The target was a GIY-YIG nuclease family protein from Bacteroidota.

Target sequence: MSFVYVIESLVDQTWYTGIALDVERRLKKHNVGKNRFTKGHRPWKIIFTETHPDWESARKREKYLKSASGKRWLSKYLDEHGGDTEFPGGLRHAGTESHTGTKTYF

Starting binder, a 126-residue nanobody (VHH): QVQLVETGGGLVQPGGSLRLSCTASGFTFSDHRMNWVRQAPGKGLEWLSGIYPSGNTKYYADSVKGRFTISRDNAKNTLYLQMNSLQPDDTAVYFCAKPKYNGGYYGRRGGNSLYWGQGTQVTVSS

Modelled complex:
Amino acid sequence: MSFVYVIESLVDQTWYTGIALDVERRLKKHNVGKNRFTKGHRPWKIIFTETHPDWESARKREKYLKSASGKRWLSKYLDEHGGDTEFPGGLRHAGTESHTGTKTYF
Amino acid sequence: QVQLVETGGGLVQPGGSLRLSCTASGFTFSDHRMNWVRQAPGKGLEWLSGIYPSGNTKYYADSVKGRFTISRDNAKNTLYLQMNSLQPDDTAVYFCAKPKYNGGYYGRRGGNSLYWGQGTQVTVSS
Repeated sequence: MSFVYVIESLVDQTWYTGIALDVERRLKKHNVGKNRFTKGHRPWKIIFTETHPDWESARKREKYLKSASGKRWLSKYLDEHGGDTEFPGGLRHAGTESHTGTKTYF
Repeated sequence: QVQLVETGGGLVQPGGSLRLSCTASGFTFSDHRMNWVRQAPGKGLEWLSGIYPSGNTKYYADSVKGRFTISRDNAKNTLYLQMNSLQPDDTAVYFCAKPKYNGGYYGRRGGNSLYWGQGTQVTVSS
């Protein structure tokens, strides 16, 4: 079971799209600066996740979401559905919020 | 030119409420995502909340979730932040903020950036 995810910079609302087995762990790596591309836009939050049966399916979806069409689709989808997304494959992304009372500065 | 003017700040006791307003001009407000951020004394900017163009989709930082409500009136080009159950550590200058690009921008040229106004002071003290 693999996940396609999109994270958004809290500083400038730049998007980054990736795939992972554990999106929370991957978000932590982005936020500690382990990725050269994302470290300059920290901190990041998850705005979209989607469950896929395998890496091949996740990679095809990742490529789409990186395209101009995929970005337009995701923007419209998020405007219509909010941060609560229902995923193909049944897994909701509920409860991935930051700690209550924790402040993020940038 | 983009202009954002925040109003509605003031002095309030702990547990109190305030409603902030942000009047926007110089762009098509109804086409853009909007945000609230704040800056406490000696701290960096803290992102609080964001809202999508239709007003249906809203996001909150954990520190304010359940206490603050973002909303917008696209006919009046106005963004709002309703703040309830205010605590002393909510004391800050509050800014509305507009990203240069709506989402989907990958930082080829050093990323997105935010426009913000002069801010409005909120002070929570007994």

Residues were numbered sequentially along each chain, not by an antibody scheme. All structures and binding outcomes here were computed, and none was measured.

The site on the target included strand residues Glu8, Gln13, Trp15 and Lys45, the Leu10 to Asp12 loop, a patch around Leu78 and Asp79, and the C-terminal tail. In the starting model, the binder's CDR loops covered the folded part, while its framework lay against the tail. Each mutant was built on and compared with the best design so far, called the reference.

## Mutant 1: Ser54 to Asp, Gly107 to Tyr

Ser54 in CDR2 hydrogen-bonded to target Asp79 through both backbone and side chain, while Gly107 in CDR3 only grazed target Thr14 and His41. Modeling suggested that Asp54 with Tyr107 greatly loosened binding relative to the reference. No reliable pose emerged. Replacing a small hydrogen-bond donor with an acid beside Asp79 was a plausible cause, though the bulk added at 107 could also have mattered.

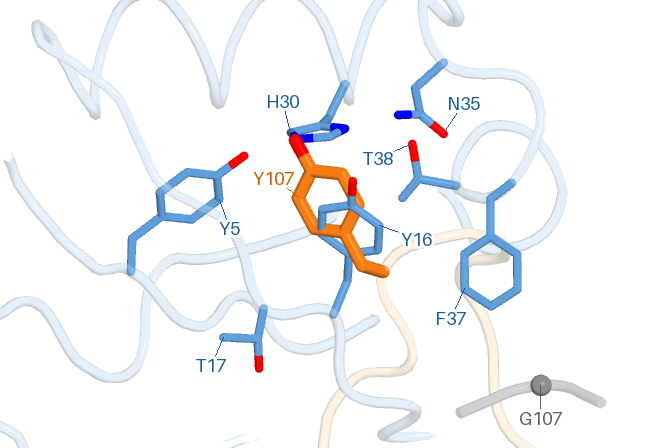
Gly107 to Tyr overlaid on the reference pose, with the old residue gray, the new one orange, and target residues including Tyr16, Thr17 and Phe37 blue. The close-ups each come from a single predicted structure, whose polar contacts are dashed; some don't hold up in repeat predictions, and the text doesn't count them.

## Mutant 2: Thr57 to Gln, Gly107 to Arg

Thr57 in CDR2 sat against target Leu78, Asp79 and Gly82 and hydrogen-bonded to their backbone. Binder Gly107 made only marginal contact. With Gln57 and Arg107, predicted binding deteriorated sharply. The binder could not be placed with confidence. Glutamine may have been too long for threonine's backbone contacts in this pose, or position 107 may have needed glycine's small size.

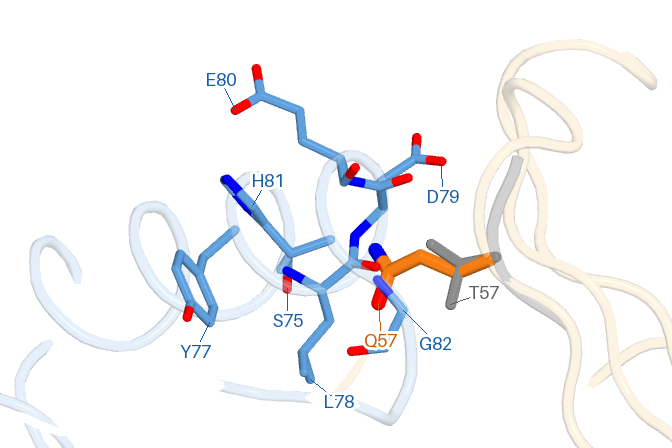
Thr57 to Gln overlaid on the reference pose, near target Leu78, Asp79 and Gly82.

## Mutant 3: Arg33 to Leu, Leu114 to Val

Arg33 in CDR1 formed a salt bridge with target Glu8, and Leu114 in CDR3 lightly touched target Val11 and Asp12. Carrying Leu33 and Val114, the modeled complex appeared less stable than the reference. Its geometry was uncertain. Leaving Glu8 without a positive partner was a likely cost, but it could not be separated from the shortening at 114.

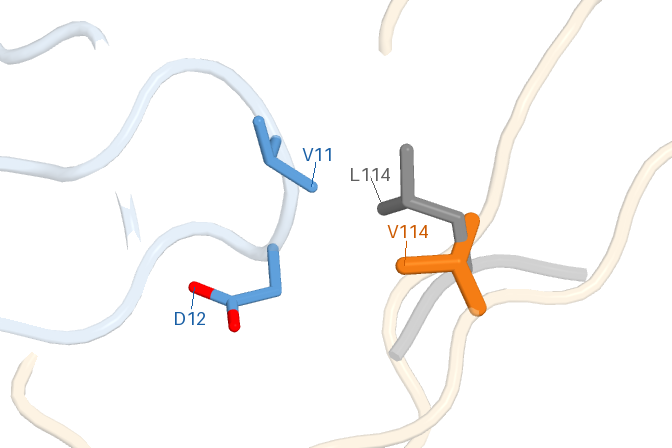
Leu114 to Val overlaid on the reference pose, beside target Val11 and Asp12.

## Mutant 4: Tyr52 to Leu, Ser113 to His

Tyr52 in CDR2 rested on target Leu78 and Asp79, and Ser113 in CDR3 just reached target Asp12. The calculation suggested that Leu52 with His113 loosened binding. It gave no trustworthy arrangement of the chains. Leucine lacks tyrosine's flat ring and hydroxyl, and histidine needs more room than serine, so either mutation could have disturbed the fit.

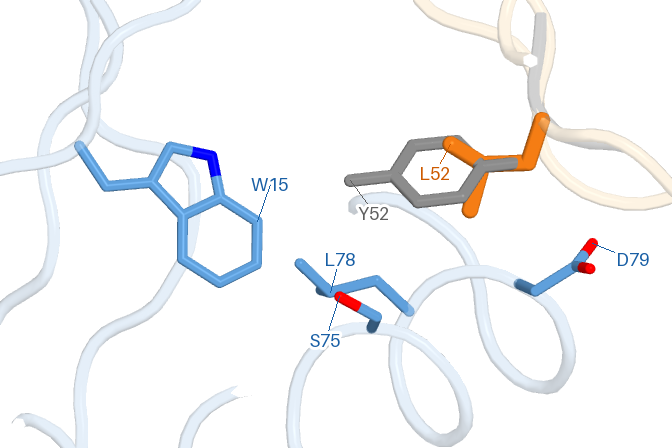
Tyr52 to Leu overlaid on the reference pose, with target Trp15, Ser75, Leu78 and Asp79.

## Mutant 5: Ser54 to Asp

Binder Ser54, the hydrogen-bond partner of target Asp79, was this time changed alone. Predicted binding fell far below that of the reference, and no dependable pose was found. Asp54 was therefore enough to explain the result of mutant 1, leaving the effect of Tyr107 unknown. The likely reason was loss of the serine hydroxyl, compounded by repulsion between neighboring carboxylates.

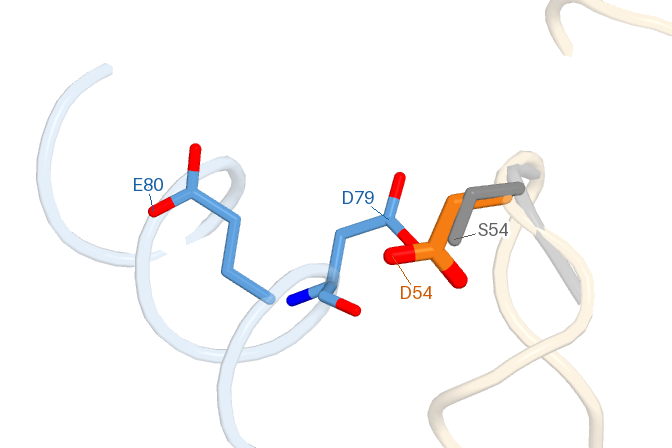
Ser54 to Asp overlaid on the reference pose, next to target Asp79 and Glu80.

## Mutant 6: Ser54 to Lys, Thr57 to Met

Binder Ser54 and Thr57 both hydrogen-bonded to the target around Asp79. With Lys54 and Met57, the computed complex looked less stable than the reference. Its contacts could not be read reliably. Lysine might in principle have paired with Asp79, but opposite charge did not suffice here. This pose seemed to suit short hydroxyl side chains, although neither mutation was isolated.

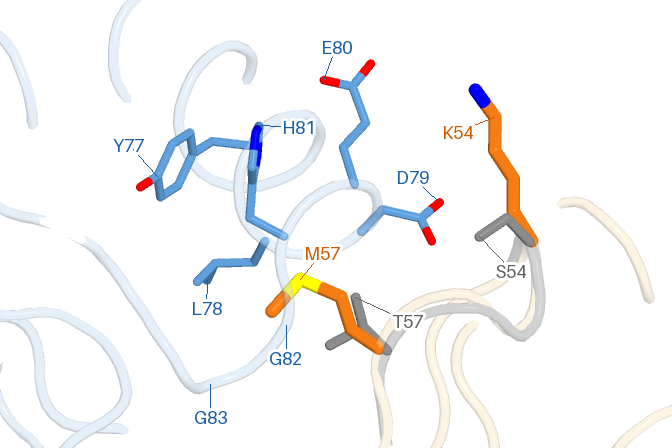
Ser54 to Lys and Thr57 to Met overlaid on the reference pose, along target Tyr77 to Gly83.

## Mutant 7: Pro53 to Leu

Pro53 in CDR2 made only glancing contact with target Asp79. Modeling suggested that leucine here loosened binding severely, and the binding mode was left unresolved. So slight a contact did not explain so large an effect. Proline restricts the backbone, and it may have held its binder neighbors Tyr52 and Ser54 in position.

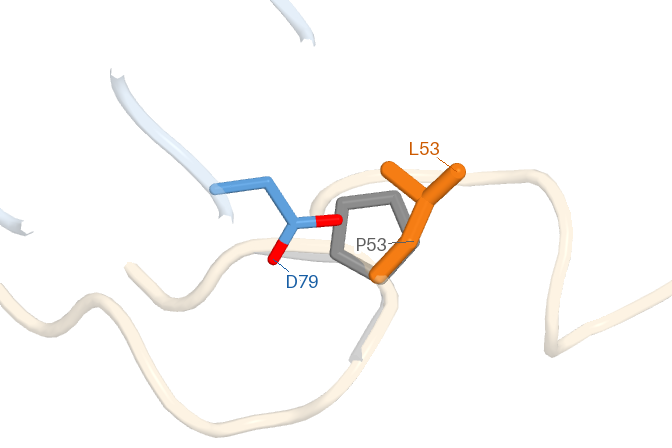
Pro53 to Leu overlaid on the reference pose, near target Asp79.

## Mutant 8: Asn35 to Thr

Asn35 in CDR1 hydrogen-bonded to target Gln13. With threonine in its place, predicted binding deteriorated versus the reference. The pose was too uncertain to interpret. Threonine is also polar, but it is shorter and branches close to the backbone, so it probably could not reproduce the reach of the amide.

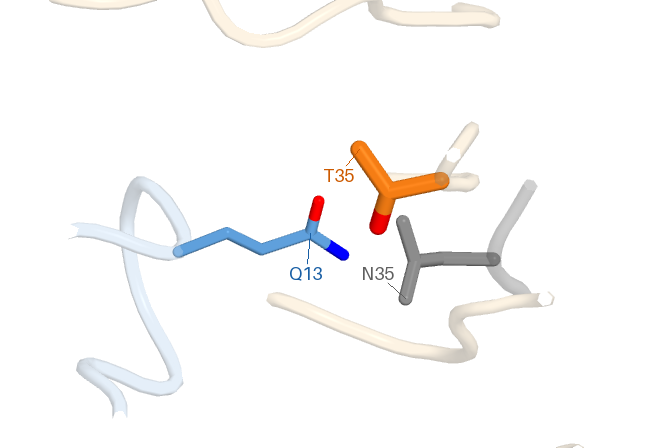
Asn35 to Thr, shown with target Gln13.

## Mutant 9: Asn35 to Asp, Gly104 to Leu

This pair altered binder Asn35, the partner of target Gln13, and Gly104 in CDR3, which brushed target Trp15 and Lys71. Carrying Asp35 and Leu104, the modeled complex appeared far less stable than the reference. No convincing placement was obtained. Aspartate keeps asparagine's shape but loses its donor group, which fitted a need for the amide at 35. Leucine could equally have crowded CDR3.

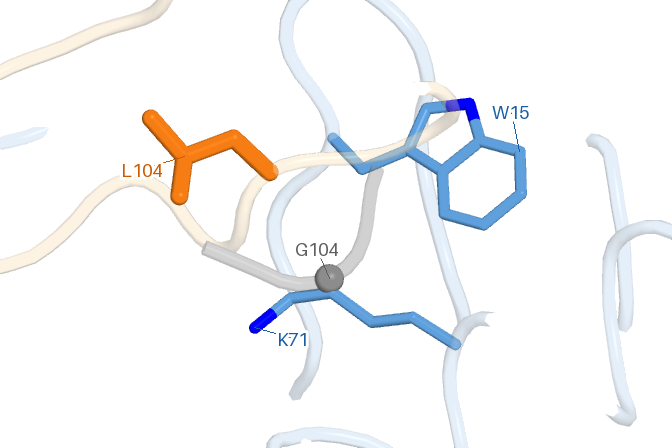
Gly104 to Leu, shown with target Trp15 and Lys71.

## Mutant 10: Tyr106 to Pro

Tyr106 in the binder's CDR3 lay against target Tyr16. The modeled complex suggested that proline here tightened binding, and this mutant replaced the starting design as the reference. Pro106 only skimmed target Thr14, Trp15 and Lys71, so direct contacts did not account for the gain. Proline may have steadied CDR3 in a suitable shape, or the tyrosine ring may have been awkward to accommodate.

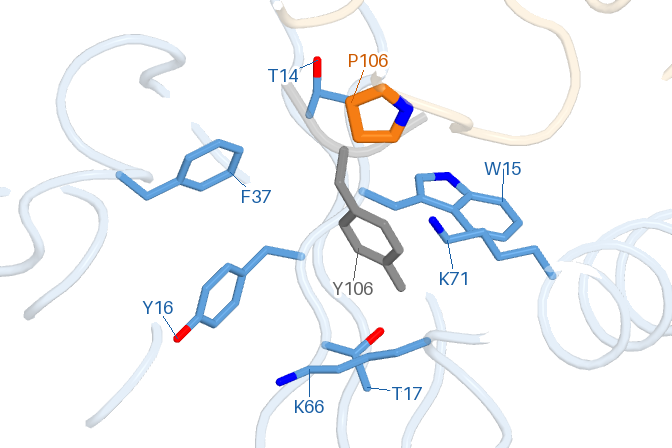
Tyr106 to Pro, among target residues including Thr14, Trp15, Tyr16 and Lys71.

## Mutant 11: Arg33 to Tyr, Gly103 to Arg

Binder Arg33 supplied the salt bridge to target Glu8, while Gly103 in CDR3 scarcely met target Trp15, Lys71 and Ser75. With Tyr33 and Arg103, predicted binding improved greatly. Both joined Pro106 in the new reference.

Binder Arg103 now formed the salt bridge with target Glu8, lay against Gln13 and Trp15, and hydrogen-bonded to the Gly83 backbone, though it also approached the like charge of target Lys45. Binder Tyr33 contacted target Leu10 and Gln13 and hydrogen-bonded to the Leu10 backbone.

The pose shifted as well. Binder Asn35 traded its bond to target Gln13 for one to the Val11 backbone. Binder Trp47 gained contact with target Val11 and a bond to the Leu10 backbone, and binder Tyr52 left target Leu78 and Asp79 for Glu8, Lys45 and Asp84. Arg103 may have taken over the charge pairing and freed position 33 to fit against the target loop, but neither mutation could be credited alone.

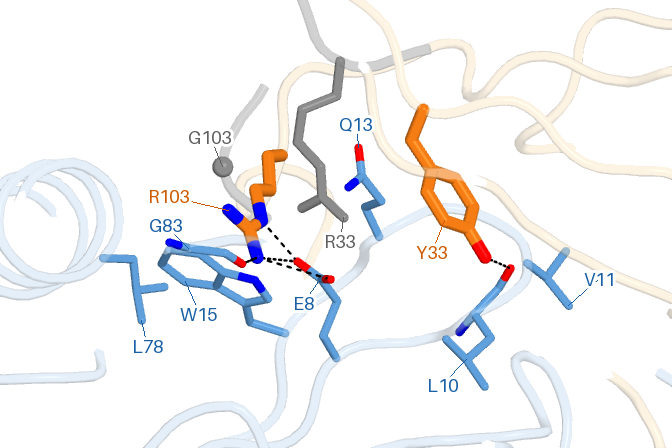
Gly103 to Arg and Arg33 to Tyr, with target residues including Glu8, Leu10, Gln13, Trp15 and Gly83.

## Mutant 12: Arg109 to Glu

Arg109 in CDR3 leaned on target Arg36, bringing positive charges together. Carrying Glu109, the modeled complex appeared about as stable as the reference, so Arg109 was kept. The glutamate lay against target Gly40 and His41, and the backbone of binder Gly107 gained a hydrogen bond to target Thr14. No salt bridge with Arg36 formed. Perhaps solvent had screened the original repulsion, leaving little to gain by removing it.

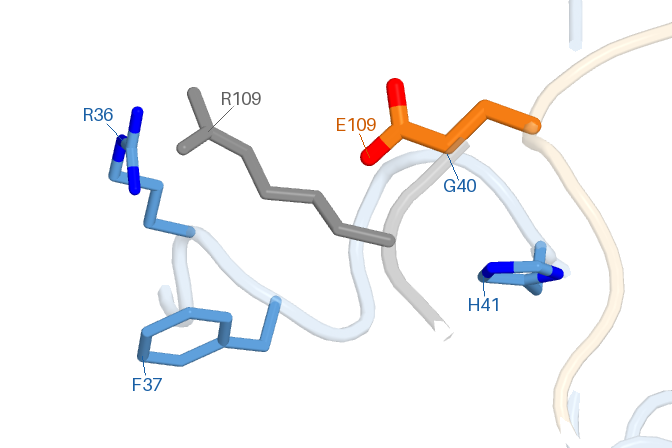
Arg109 to Glu, with the earlier binder overlaid on the new pose, near target Arg36, Phe37, Gly40 and His41.

## Mutant 13: Tyr59 to Arg

Tyr59 in CDR2 rested against target Leu10 and Lys45. The modeled complex suggested that arginine here loosened binding versus the reference. Arg59 still touched Leu10 but placed its positive charge near Lys45. A neutral ring probably suited this spot because it could cover both the leucine and the lysine's hydrocarbon stem without an electrostatic penalty.

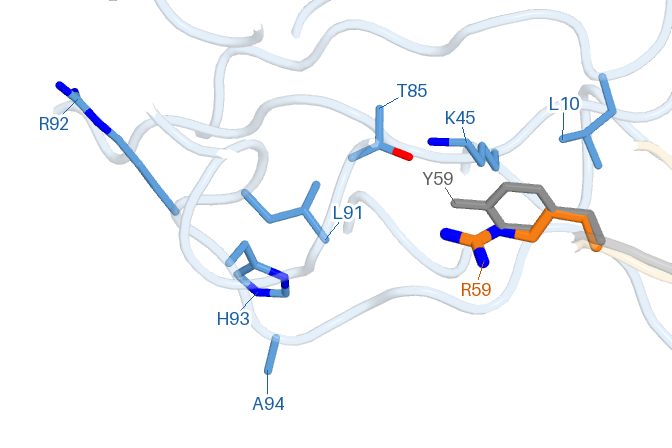
Tyr59 to Arg, with target residues including Leu10, Lys45 and Arg92.

## Mutant 14: Leu114 to Asn

In the shifted pose, binder Leu114 nestled against target Val11, Asp12 and Phe106. With asparagine there, predicted binding deteriorated. Asn114 hydrogen-bonded to the Val11 backbone, but the packing was gone, and binder Ser113 lost its bond to target Asp12. The new polar contact apparently did not repay the loss of hydrophobic cover over Val11 and Phe106.

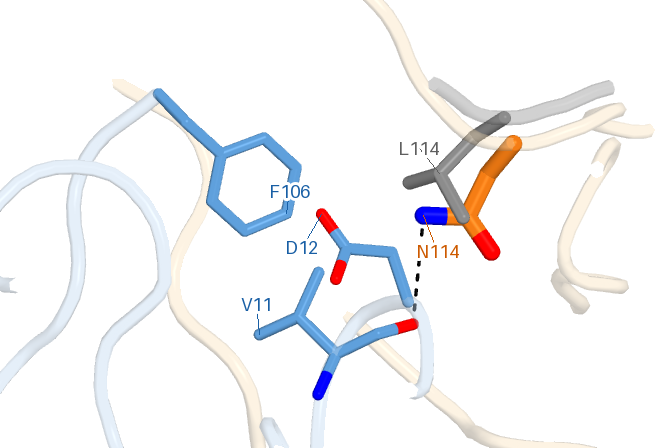
Leu114 to Asn, beside target Val11, Asp12 and Phe106.

## Mutant 15: Thr57 to Gln

Binder Thr57 now lay against target Asp84, without its original hydrogen bonds. Carrying Gln57, the computed complex appeared about as stable as the reference, which was retained. The glutamine only grazed target Gly83 and Asp84, and binder Asp62 lost its packing against target Thr100. Position 57 seemed to contribute little in this pose. That did not settle the cause in mutant 2, where the same mutation had been made on a differently seated binder.

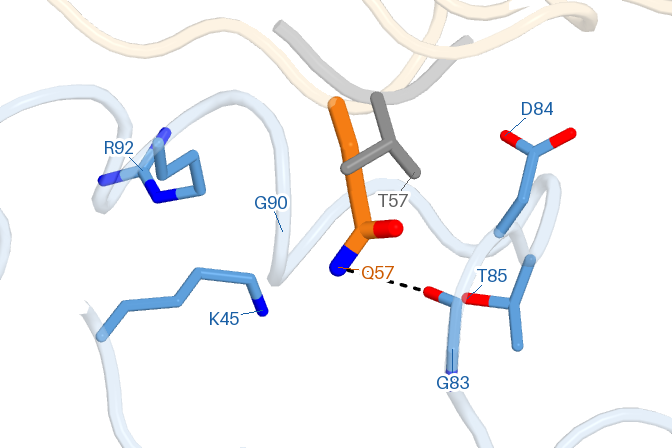
Thr57 to Gln, with target residues including Gly83, Asp84 and Thr85.

## Mutant 16: Tyr59 to Glu, Pro99 to Lys

Binder Tyr59 covered target Leu10 and Lys45, and Pro99 in CDR3 sat against target Asp12. Modeling suggested that Glu59 with Lys99 greatly loosened binding. No credible pose remained, although each new charge was opposite to that of a nearby target residue. Together with mutant 13, this hinted that the ring at 59 mattered more than charge, but losing the proline could also have reshaped CDR3.

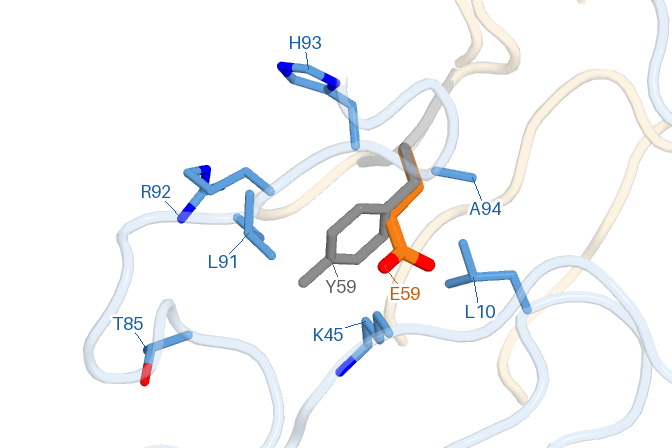
Tyr59 to Glu overlaid on the reference pose, near target Leu10, Lys45 and Arg92.

## The resulting design

The best design was mutant 11, carrying Arg33 to Tyr, Gly103 to Arg and Tyr106 to Pro. It was predicted to bind far better than the starting nanobody, with moderate confidence in the modeled interface.

Final sequence: QVQLVETGGGLVQPGGSLRLSCTASGFTFSDHYMNWVRQAPGKGLEWLSGIYPSGNTKYYADSVKGRFTISRDNAKNTLYLQMNSLQPDDTAVYFCAKPKYNRGYPGRRGGNSLYWGQGTQVTVSS

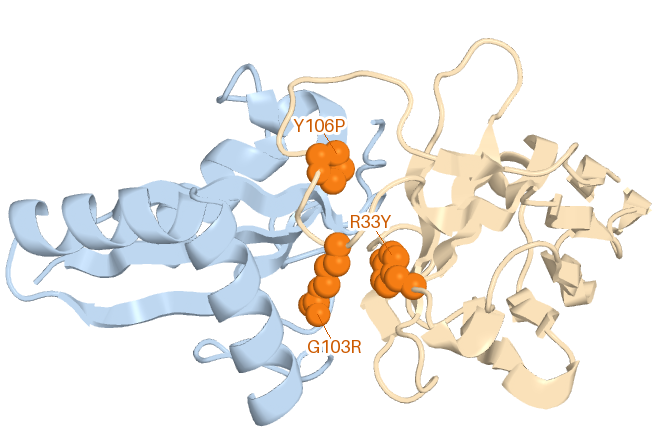
The whole final complex, with the target pale blue, the binder pale orange, and the side chains that differ from the start as orange spheres.

## What the predictions favored

The predictions favored a binder that gripped the target from Glu8 to Trp15. Binder Arg103 gave target Glu8 a long, positive partner and was favored jointly with the aromatic Tyr33. Binder Tyr33, Asn35 and Trp47 hydrogen-bonded to the backbone of target Leu10 and Val11. Around them, the models preferred a neutral ring at binder position 59, over target Leu10 and Lys45, and a hydrophobic leucine at 114, against target Val11 and Phe106. Proline was favored at binder position 106, possibly for loop shape.

Framework residues Leu45, Glu46 and Trp47 held the target's tail, and binder Asp89 paired with target Lys103, though none of these was varied. Binder positions 57 and 109 each tolerated the substitution tried in the final pose.

The predictions disfavored a charge in place of binder Tyr59 and a polar residue in place of Leu114. In the starting pose, they also disfavored an acid at 54 and the replacements tried for Pro53 and Asn35. Mutants that enlarged Gly104 or Gly107 fared poorly, though always alongside another mutation. Simply placing an opposite charge near a target residue was not enough for a predicted gain: the charged residue that was carried forward also packed against the target and bonded to its backbone.